# Nanobody substitutions against a 3-hydroxyacyl-CoA dehydrogenase domain

The target was a bacterial 3-hydroxyacyl-CoA dehydrogenase NAD-binding domain-containing protein.

Target sequence: MTNPTVAFVGLGYIGLPTAVVMANSGVDVTGVDVNEANVERINRGEVTIVEPGLEEELKQAIESGNFRATTSQVHAQTYIIAVPTPFTDT

Starting nanobody, numbered sequentially along the chain: EVQLQASGGGFVQPGGSLRLSCAASGATVSDYRNGWFRQAPGKEREFVSAIYSDEGEFHYYADSVKGRFTISRDNSKNTVYLQMNSLRAEDTATYYCAWGRKAGGSNSWAYWGQGTQVTVSS

The predicted pose of the binder on its target:
Amino acid sequence: MTNPTVAFVGLGYIGLPTAVVMANSGVDVTGVDVNEANVERINRGEVTIVEPGLEEELKQAIESGNFRATTSQVHAQTYIIAVPTPFTDT
Amino acid sequence: EVQLQASGGGFVQPGGSLRLSCAASGATVSDYRNGWFRQAPGKEREFVSAIYSDEGEFHYYADSVKGRFTISRDNSKNTVYLQMNSLRAEDTATYYCAWGRKAGGSNSWAYWGQGTQVTVSS
Repeated sequence: MTNPTVAFVGLGYIGLPTAVVMANSGVDVTGVDVNEANVERINRGEVTIVEPGLEEELKQAIESGNFRATTSQVHAQTYIIAVPTPFTDT
Repeated sequence: EVQLQASGGGFVQPGGSLRLSCAASGATVSDYRNGWFRQAPGKEREFVSAIYSDEGEFHYYADSVKGRFTISRDNSKNTVYLQMNSLRAEDTATYYCAWGRKAGGSNSWAYWGQGTQVTVSS
């Protein structure tokens, strides 16, 4: 059984690190974000989020072929949604 | 069956340039991800550059070569190139071209050429 193709929607503060961890565990992940500048930066292996090790993990994921970002609709076996929504503390 | 032939290596002084070629048979270059890797003696193989075309096309470069190397491809010749400018001693390695399957299946770099030697001597 091959790795499933995942569309990970939302590559912001929470979404990008999560998508990268999935990709580095061997899952084929396409990240989707509406912000074209963010997508272009991510595809260059660059992040603006201050998180230790994230930039290196992103580069590793891209280099393995398990991660890429796009603004386009993608065809995927599984969709994960991590878009910004108001969160209410519980 | 897919066969990749890397060529264009040689000896060059620091600051010089070389262009590597990866000609393919048994597969169409645009159906795959196209990449270059290198390995210096006693070191692990490292990623150099790739053309990814799963969702639109983008070119990616390792930090150590960004701004100095340019990957390209000529579909009419079924060939991938790596233009290497401003070469440094640290670029000395055997360079391998590799093709990987696109998204929706295995993402491993499945096909490898024999290496071509690049030596940058000070």

All structures and binding changes described here were predicted by computation, and none was measured.

## N107S

The CDR3 substitution N107S ranked about level with the starting design and was not kept. Asparagine had made no lasting contact, and serine only grazed target S64 and N66. Binder Y52 lost its packing against target G65 at no evident cost.

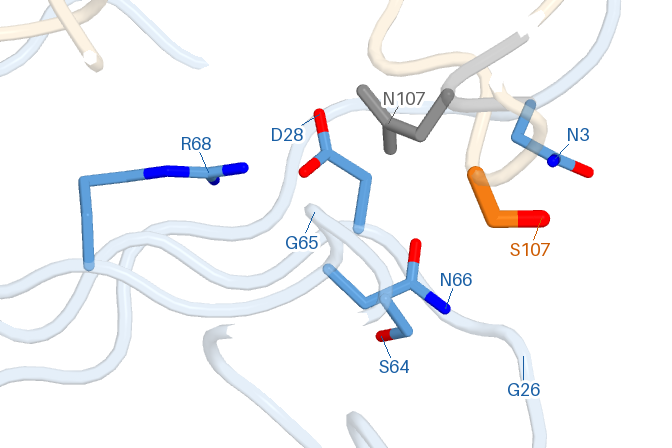
N107S, with the old side chain in gray, the new one in orange, and target residues including S64, G65 and N66 in blue. These views use one predicted model apiece and draw its polar contacts as dashes; the description keeps to bonds found in a majority of the models.

## R33K

R33K, in CDR1, underperformed the starting design in silico. Arginine had rested against target G65 and hydrogen-bonded to its backbone, despite the like charge of target R68 nearby. Lysine held no stable contact, and a new salt bridge between binder D54 and target R68 came with several losses elsewhere. Positive charge alone was apparently insufficient.

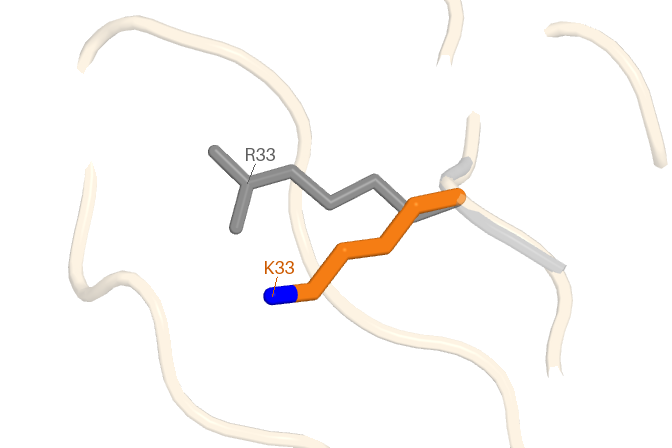
R33K, with the old binder laid onto the new pose.

## N107Q

Predicted binding was essentially unchanged by N107Q, so the starting design remained the best so far. Like serine, the longer amide merely brushed target S64 and N66, probably too lightly to improve on an asparagine that had no steady partner.

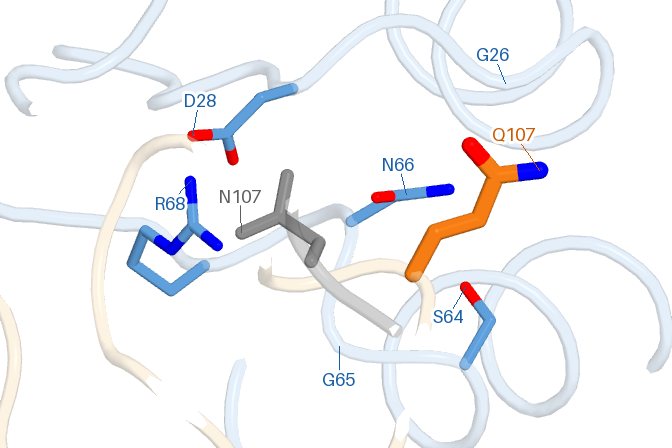
N107Q near target G26, S64, G65 and N66.

## R33T

The R33T variant ranked lower than the starting design. Threonine, probably too short to reach, lost arginine's hydrogen bond and packing with target G65. As with lysine, binder Y52, E55 and K66 also lost contacts with target G65, V74 and R44, respectively, suggesting that arginine helped seat the wider interface.

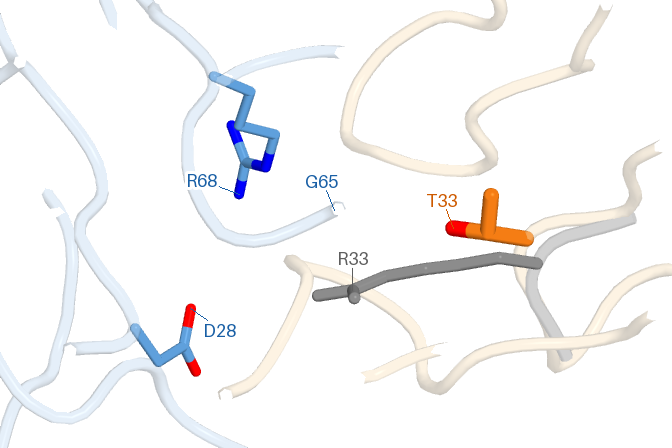
R33T with target D28, G65 and R68.

## Y52L

With Y52L in CDR2, predicted binding was weaker. Tyrosine had lain against target I62 and G65 and hydrogen-bonded to the backbone of I62 and E63, near the end of a helix. Leucine kept only the I62 packing, and binder F58 lost contact with target R68. A branched aliphatic group seemed a poor replacement for the flat ring.

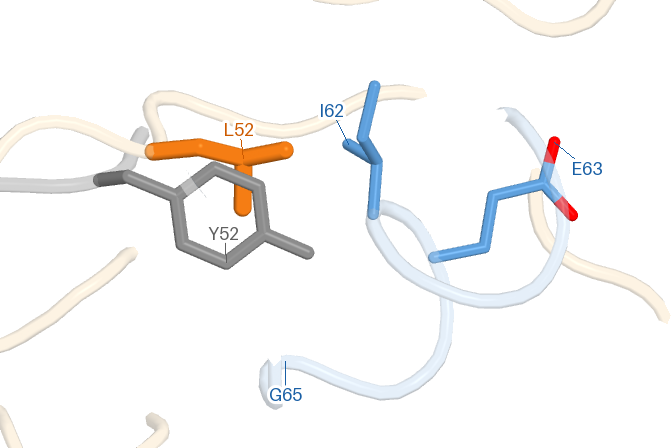
Y52L beside target I62, E63 and G65.

## E55Y

E55Y, also in CDR2, performed about as well as the starting design in silico and was not adopted. Glutamate had touched target T70 and V74, and tyrosine extended that patch to T30 and R68. Meanwhile, binder Y52 lost contact with target G65. Covering more of the target's strands brought no net advantage.

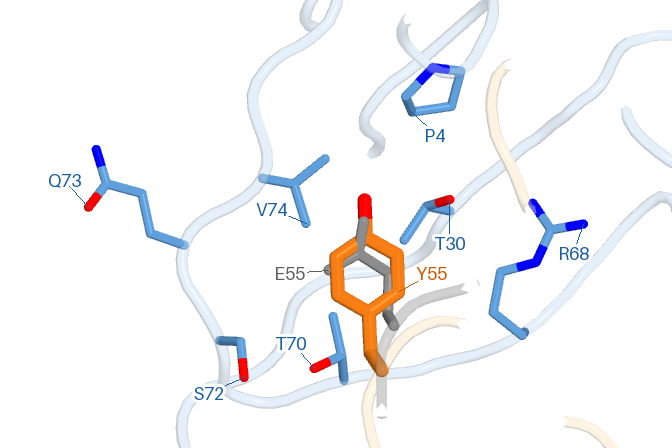
E55Y among target residues including T30, R68, T70 and V74.

## Y52G

Y52G ranked below the starting design. Removing the side chain eliminated this position's contacts with target I62, E63 and G65. Binder Y60 picked up packing against target G45 and K59, but this apparently could not make up for the missing ring and the contacts lost around it.

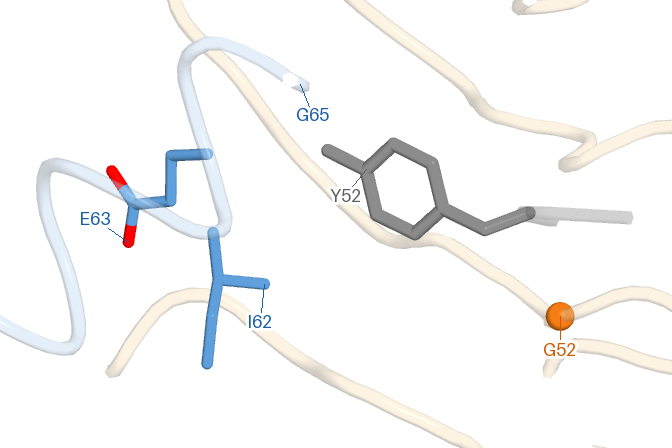
Y52G with target I62, E63 and G65.

## G100K

The CDR3 substitution G100K outperformed the starting design in silico and was carried forward as the best design so far. Where glycine had offered no stable contact, lysine lay against target G65 and hydrogen-bonded to N66. Its long aliphatic stem and terminal hydrogen-bond donor plausibly suited this loop.

The benefit may have been partly indirect. Binder D54 gained a salt bridge with target R68, and binder E55 and N107 gained hydrogen bonds with target T70 and G26, respectively, although binder R33 stopped packing against target G65.

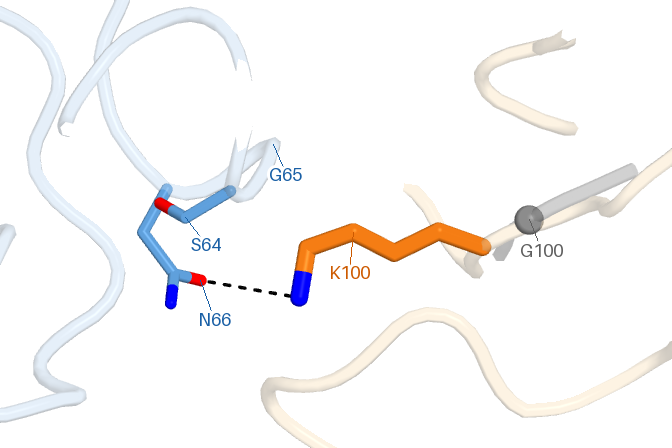
G100K beside target S64, G65 and N66.

## G56K

Adding G56K in CDR2 made predicted binding stronger than with G100K alone. Glycine had not engaged the target, whereas lysine formed a salt bridge with E36 on a target helix, the likeliest source of the gain. Binder N107 also settled against target G26, while binder E55 lost its backbone hydrogen bond to target T70. G56K/G100K became the best design so far.

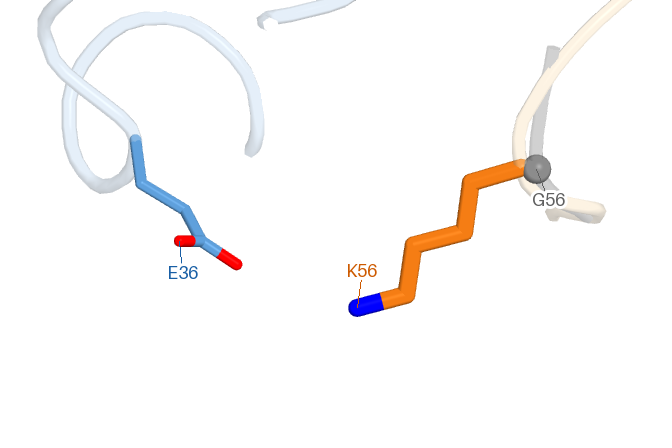
G56K with target E36.

## S106D

S106D, in CDR3, ranked about the same as G56K/G100K and was not retained. Serine had skimmed target M1 and N3, and aspartate made similarly faint contact with target N66. The added charge found no salt-bridge partner, which may explain its lack of effect.

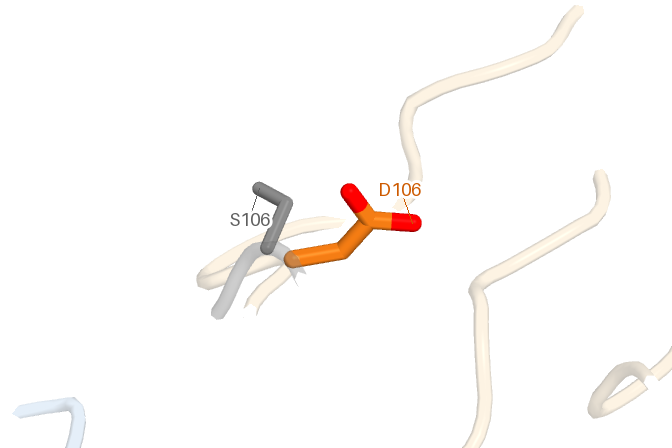
Close-up of the binder's S106D substitution.

## Y52N

Predicted binding was far weaker with Y52N than with the best design so far. Tyrosine had packed against target I62 and G65 and hydrogen-bonded to the I62 backbone. Asparagine instead leaned on target R68, hydrogen-bonding to it and to the F67 backbone. Binder D54 and E55 lost packing against target R68 and T70, respectively. The new polar contacts seemed unable to replace a ring at the helix end.

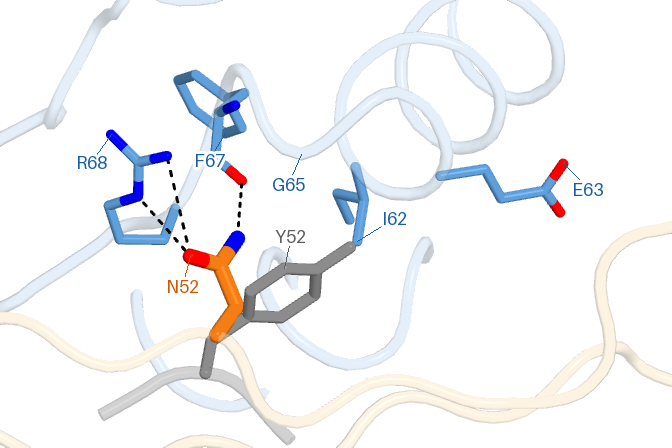
Y52N among target I62, E63, G65, F67 and R68.

## R33Y

R33Y underperformed G56K/G100K in silico. In this background, arginine formed a salt bridge with target D28 as well as its hydrogen bond to the G65 backbone. Tyrosine made neither and only grazed target G65 and R68, suggesting that bulk could not stand in for arginine's polar tip.

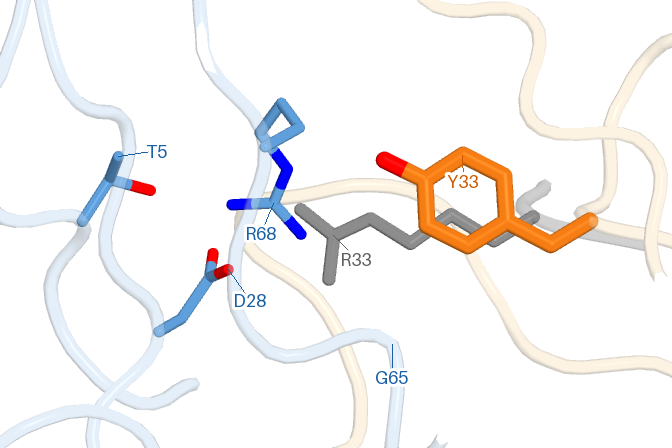
R33Y near target T5, D28, G65 and R68.

## R33I

The R33I variant ranked lower than the best design so far. Isoleucine's nonpolar side chain could supply neither the salt bridge to target D28 nor the hydrogen bond to G65, and it scarcely reached R68. Binder Y52 also shifted from target I62 and G65 to R68. An extra salt bridge from binder K56 to target E40 did not rescue the variant.

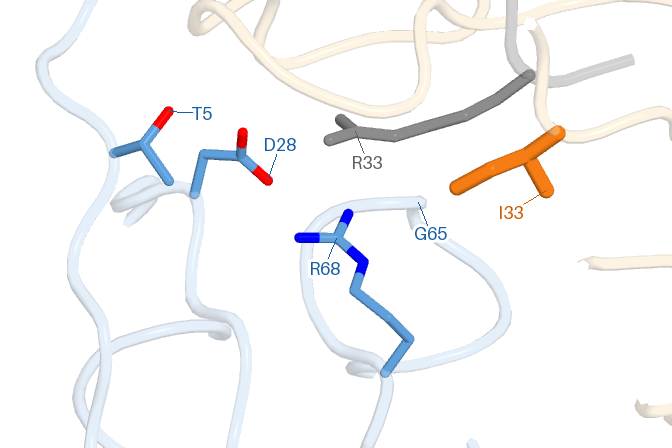
R33I with target T5, D28, G65 and R68.

## S106G

S106G left predicted binding about where it was, and G56K/G100K stood. Serine's marginal contacts with target M1 and N3 disappeared, with no changes elsewhere. Together with S106D, this suggested that the side chain contributed little.

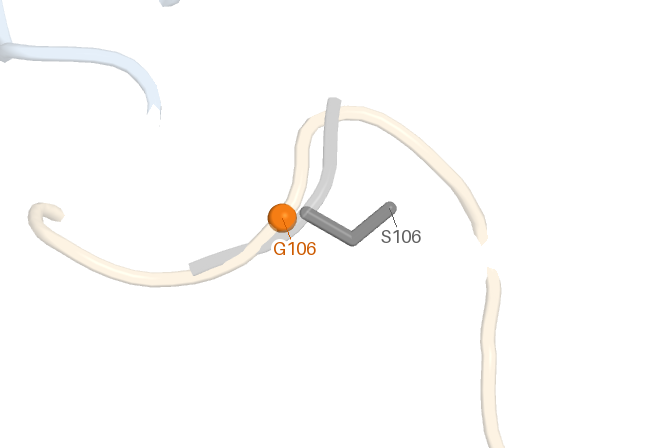
Close-up of the binder's S106G substitution.

## G105R

The CDR3 variant G105R ranked alongside the best design so far without replacing it. Glycine had made a backbone-to-backbone hydrogen bond with target N3, while arginine bonded to the backbone of target M1 instead. Binder W109 lost its packing against target G65. Trading one bond for another at the target's N-terminus appeared roughly neutral.

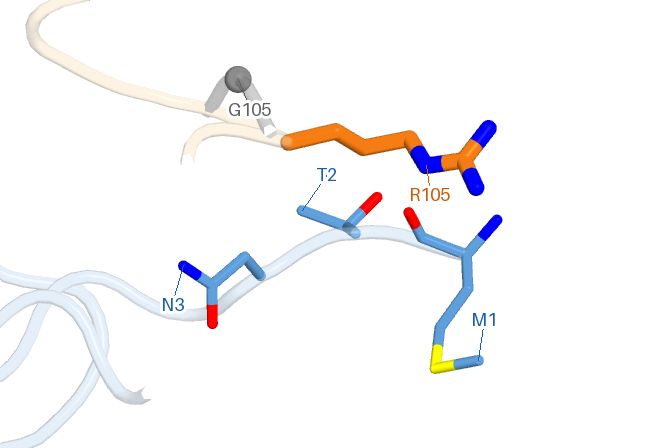
G105R beside target M1, T2 and N3.

## Y52F

Y52F roughly matched G56K/G100K in silico, and tyrosine was retained. Phenylalanine preserved the packing against target I62 and G65 but lacked the hydrogen bond to the I62 backbone. Set against leucine, glycine and asparagine, this implied that the aromatic ring mattered and the hydroxyl was dispensable.

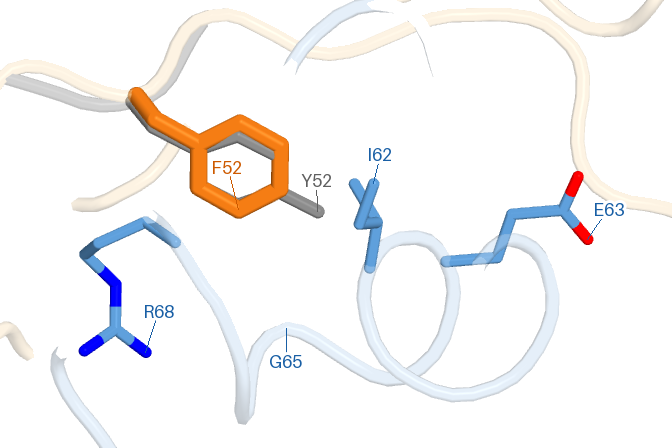
Y52F with target I62, E63, G65 and R68.

## F58N

F58N, in CDR2, ranked far lower than the best design so far. Phenylalanine had rested on target N43 and R68, whereas asparagine made only glancing contact with N43 and A69. No other contacts changed, so the cost was probably local. An aromatic face can pack against flat amide and guanidinium groups over an area that asparagine cannot cover.

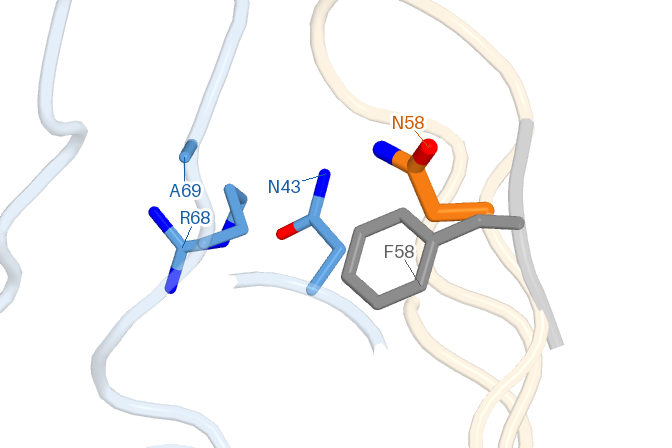
F58N near target N43, R68 and A69.

## R33S

R33S underperformed G56K/G100K in silico by a wide margin. Serine lost arginine's links to target D28 and G65 and formed none of its own. Binder K100 and N107 also lost their hydrogen bonds to target N66, and K100 now sat near the like charge of target R68. This disturbance of CDR3 may have deepened the loss.

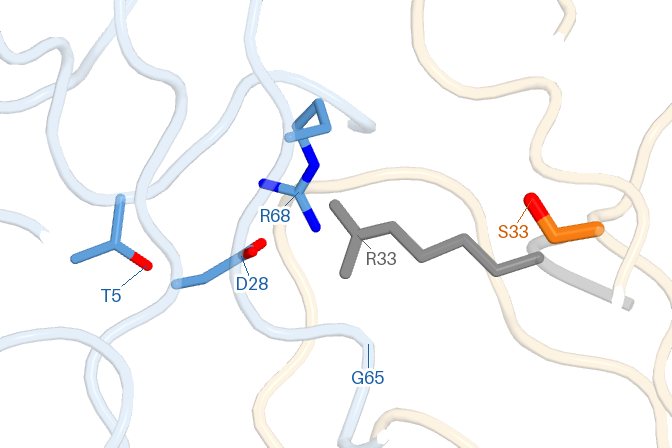
R33S among target T5, D28, G65 and R68.

## R33K revisited

When R33K was made on G56K/G100K, predicted binding was much weaker. Lysine kept both the salt bridge to target D28 and the hydrogen bond to the G65 backbone, so its own contacts did not explain the drop. Elsewhere, binder Y52 lost its hold on target I62 and G65, while binder E55 and F58 gained contacts with target R68 and I62, respectively. Arginine's broad guanidinium group may have supported an arrangement that lysine could not reproduce in either background.

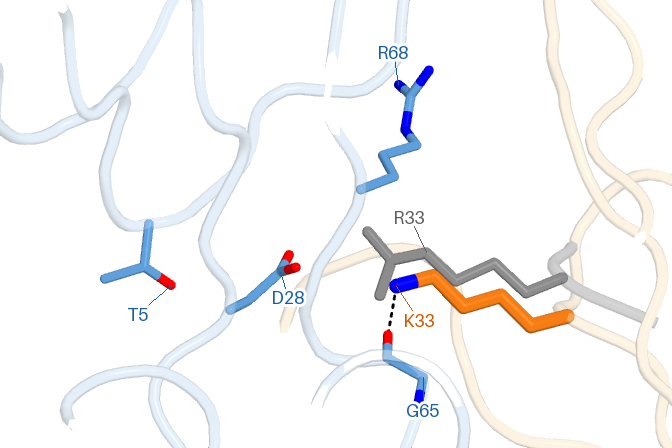
R33K with target T5, D28, G65 and R68.

## The resulting design

The best design overall was G56K/G100K. It ranked far higher than the starting nanobody, and its interface was predicted with confidence.

Final sequence: EVQLQASGGGFVQPGGSLRLSCAASGATVSDYRNGWFRQAPGKEREFVSAIYSDEKEFHYYADSVKGRFTISRDNSKNTVYLQMNSLRAEDTATYYCAWKRKAGGSNSWAYWGQGTQVTVSS

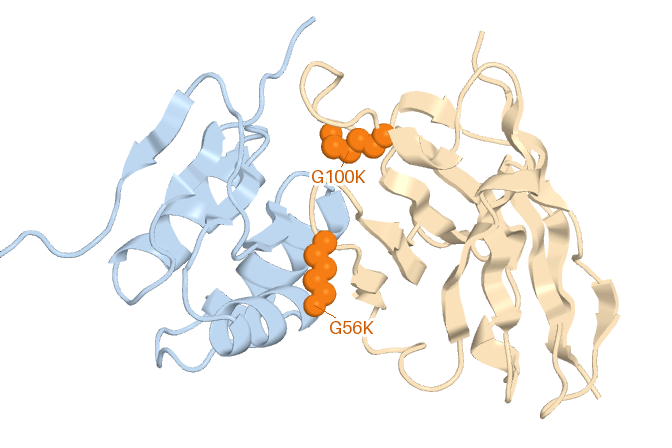
The whole complex, with the target in pale blue, the binder in pale orange, and the G56K/G100K side chains as orange spheres.

## What the predictions favored

The predictions favored a binder that held the target's I62 to N66 segment and the nearby R68. Arginine at binder position 33, reaching target D28 and the G65 backbone, ranked above every replacement tried. Position 52 called for an aromatic ring against target I62 and G65, with either tyrosine or phenylalanine serving. Phenylalanine was preferred at 58, against target N43 and R68, although only asparagine was compared with it.

Both predicted gains came from placing lysine where a binder glycine had made no steady contact: at 100, reaching target G65 and N66, and at 56, pairing with target E36. Binder F47, D54, Y60, D63 and W109 also lined the modelled interface but were never varied. The substitutions tried at 55, 105, 106 and 107 made little difference.

The predictions argued against replacing binder R33, even with lysine, and against removing the ring at 52 or 58. They favored keeping that core intact and extending long, positively charged side chains from positions 56 and 100.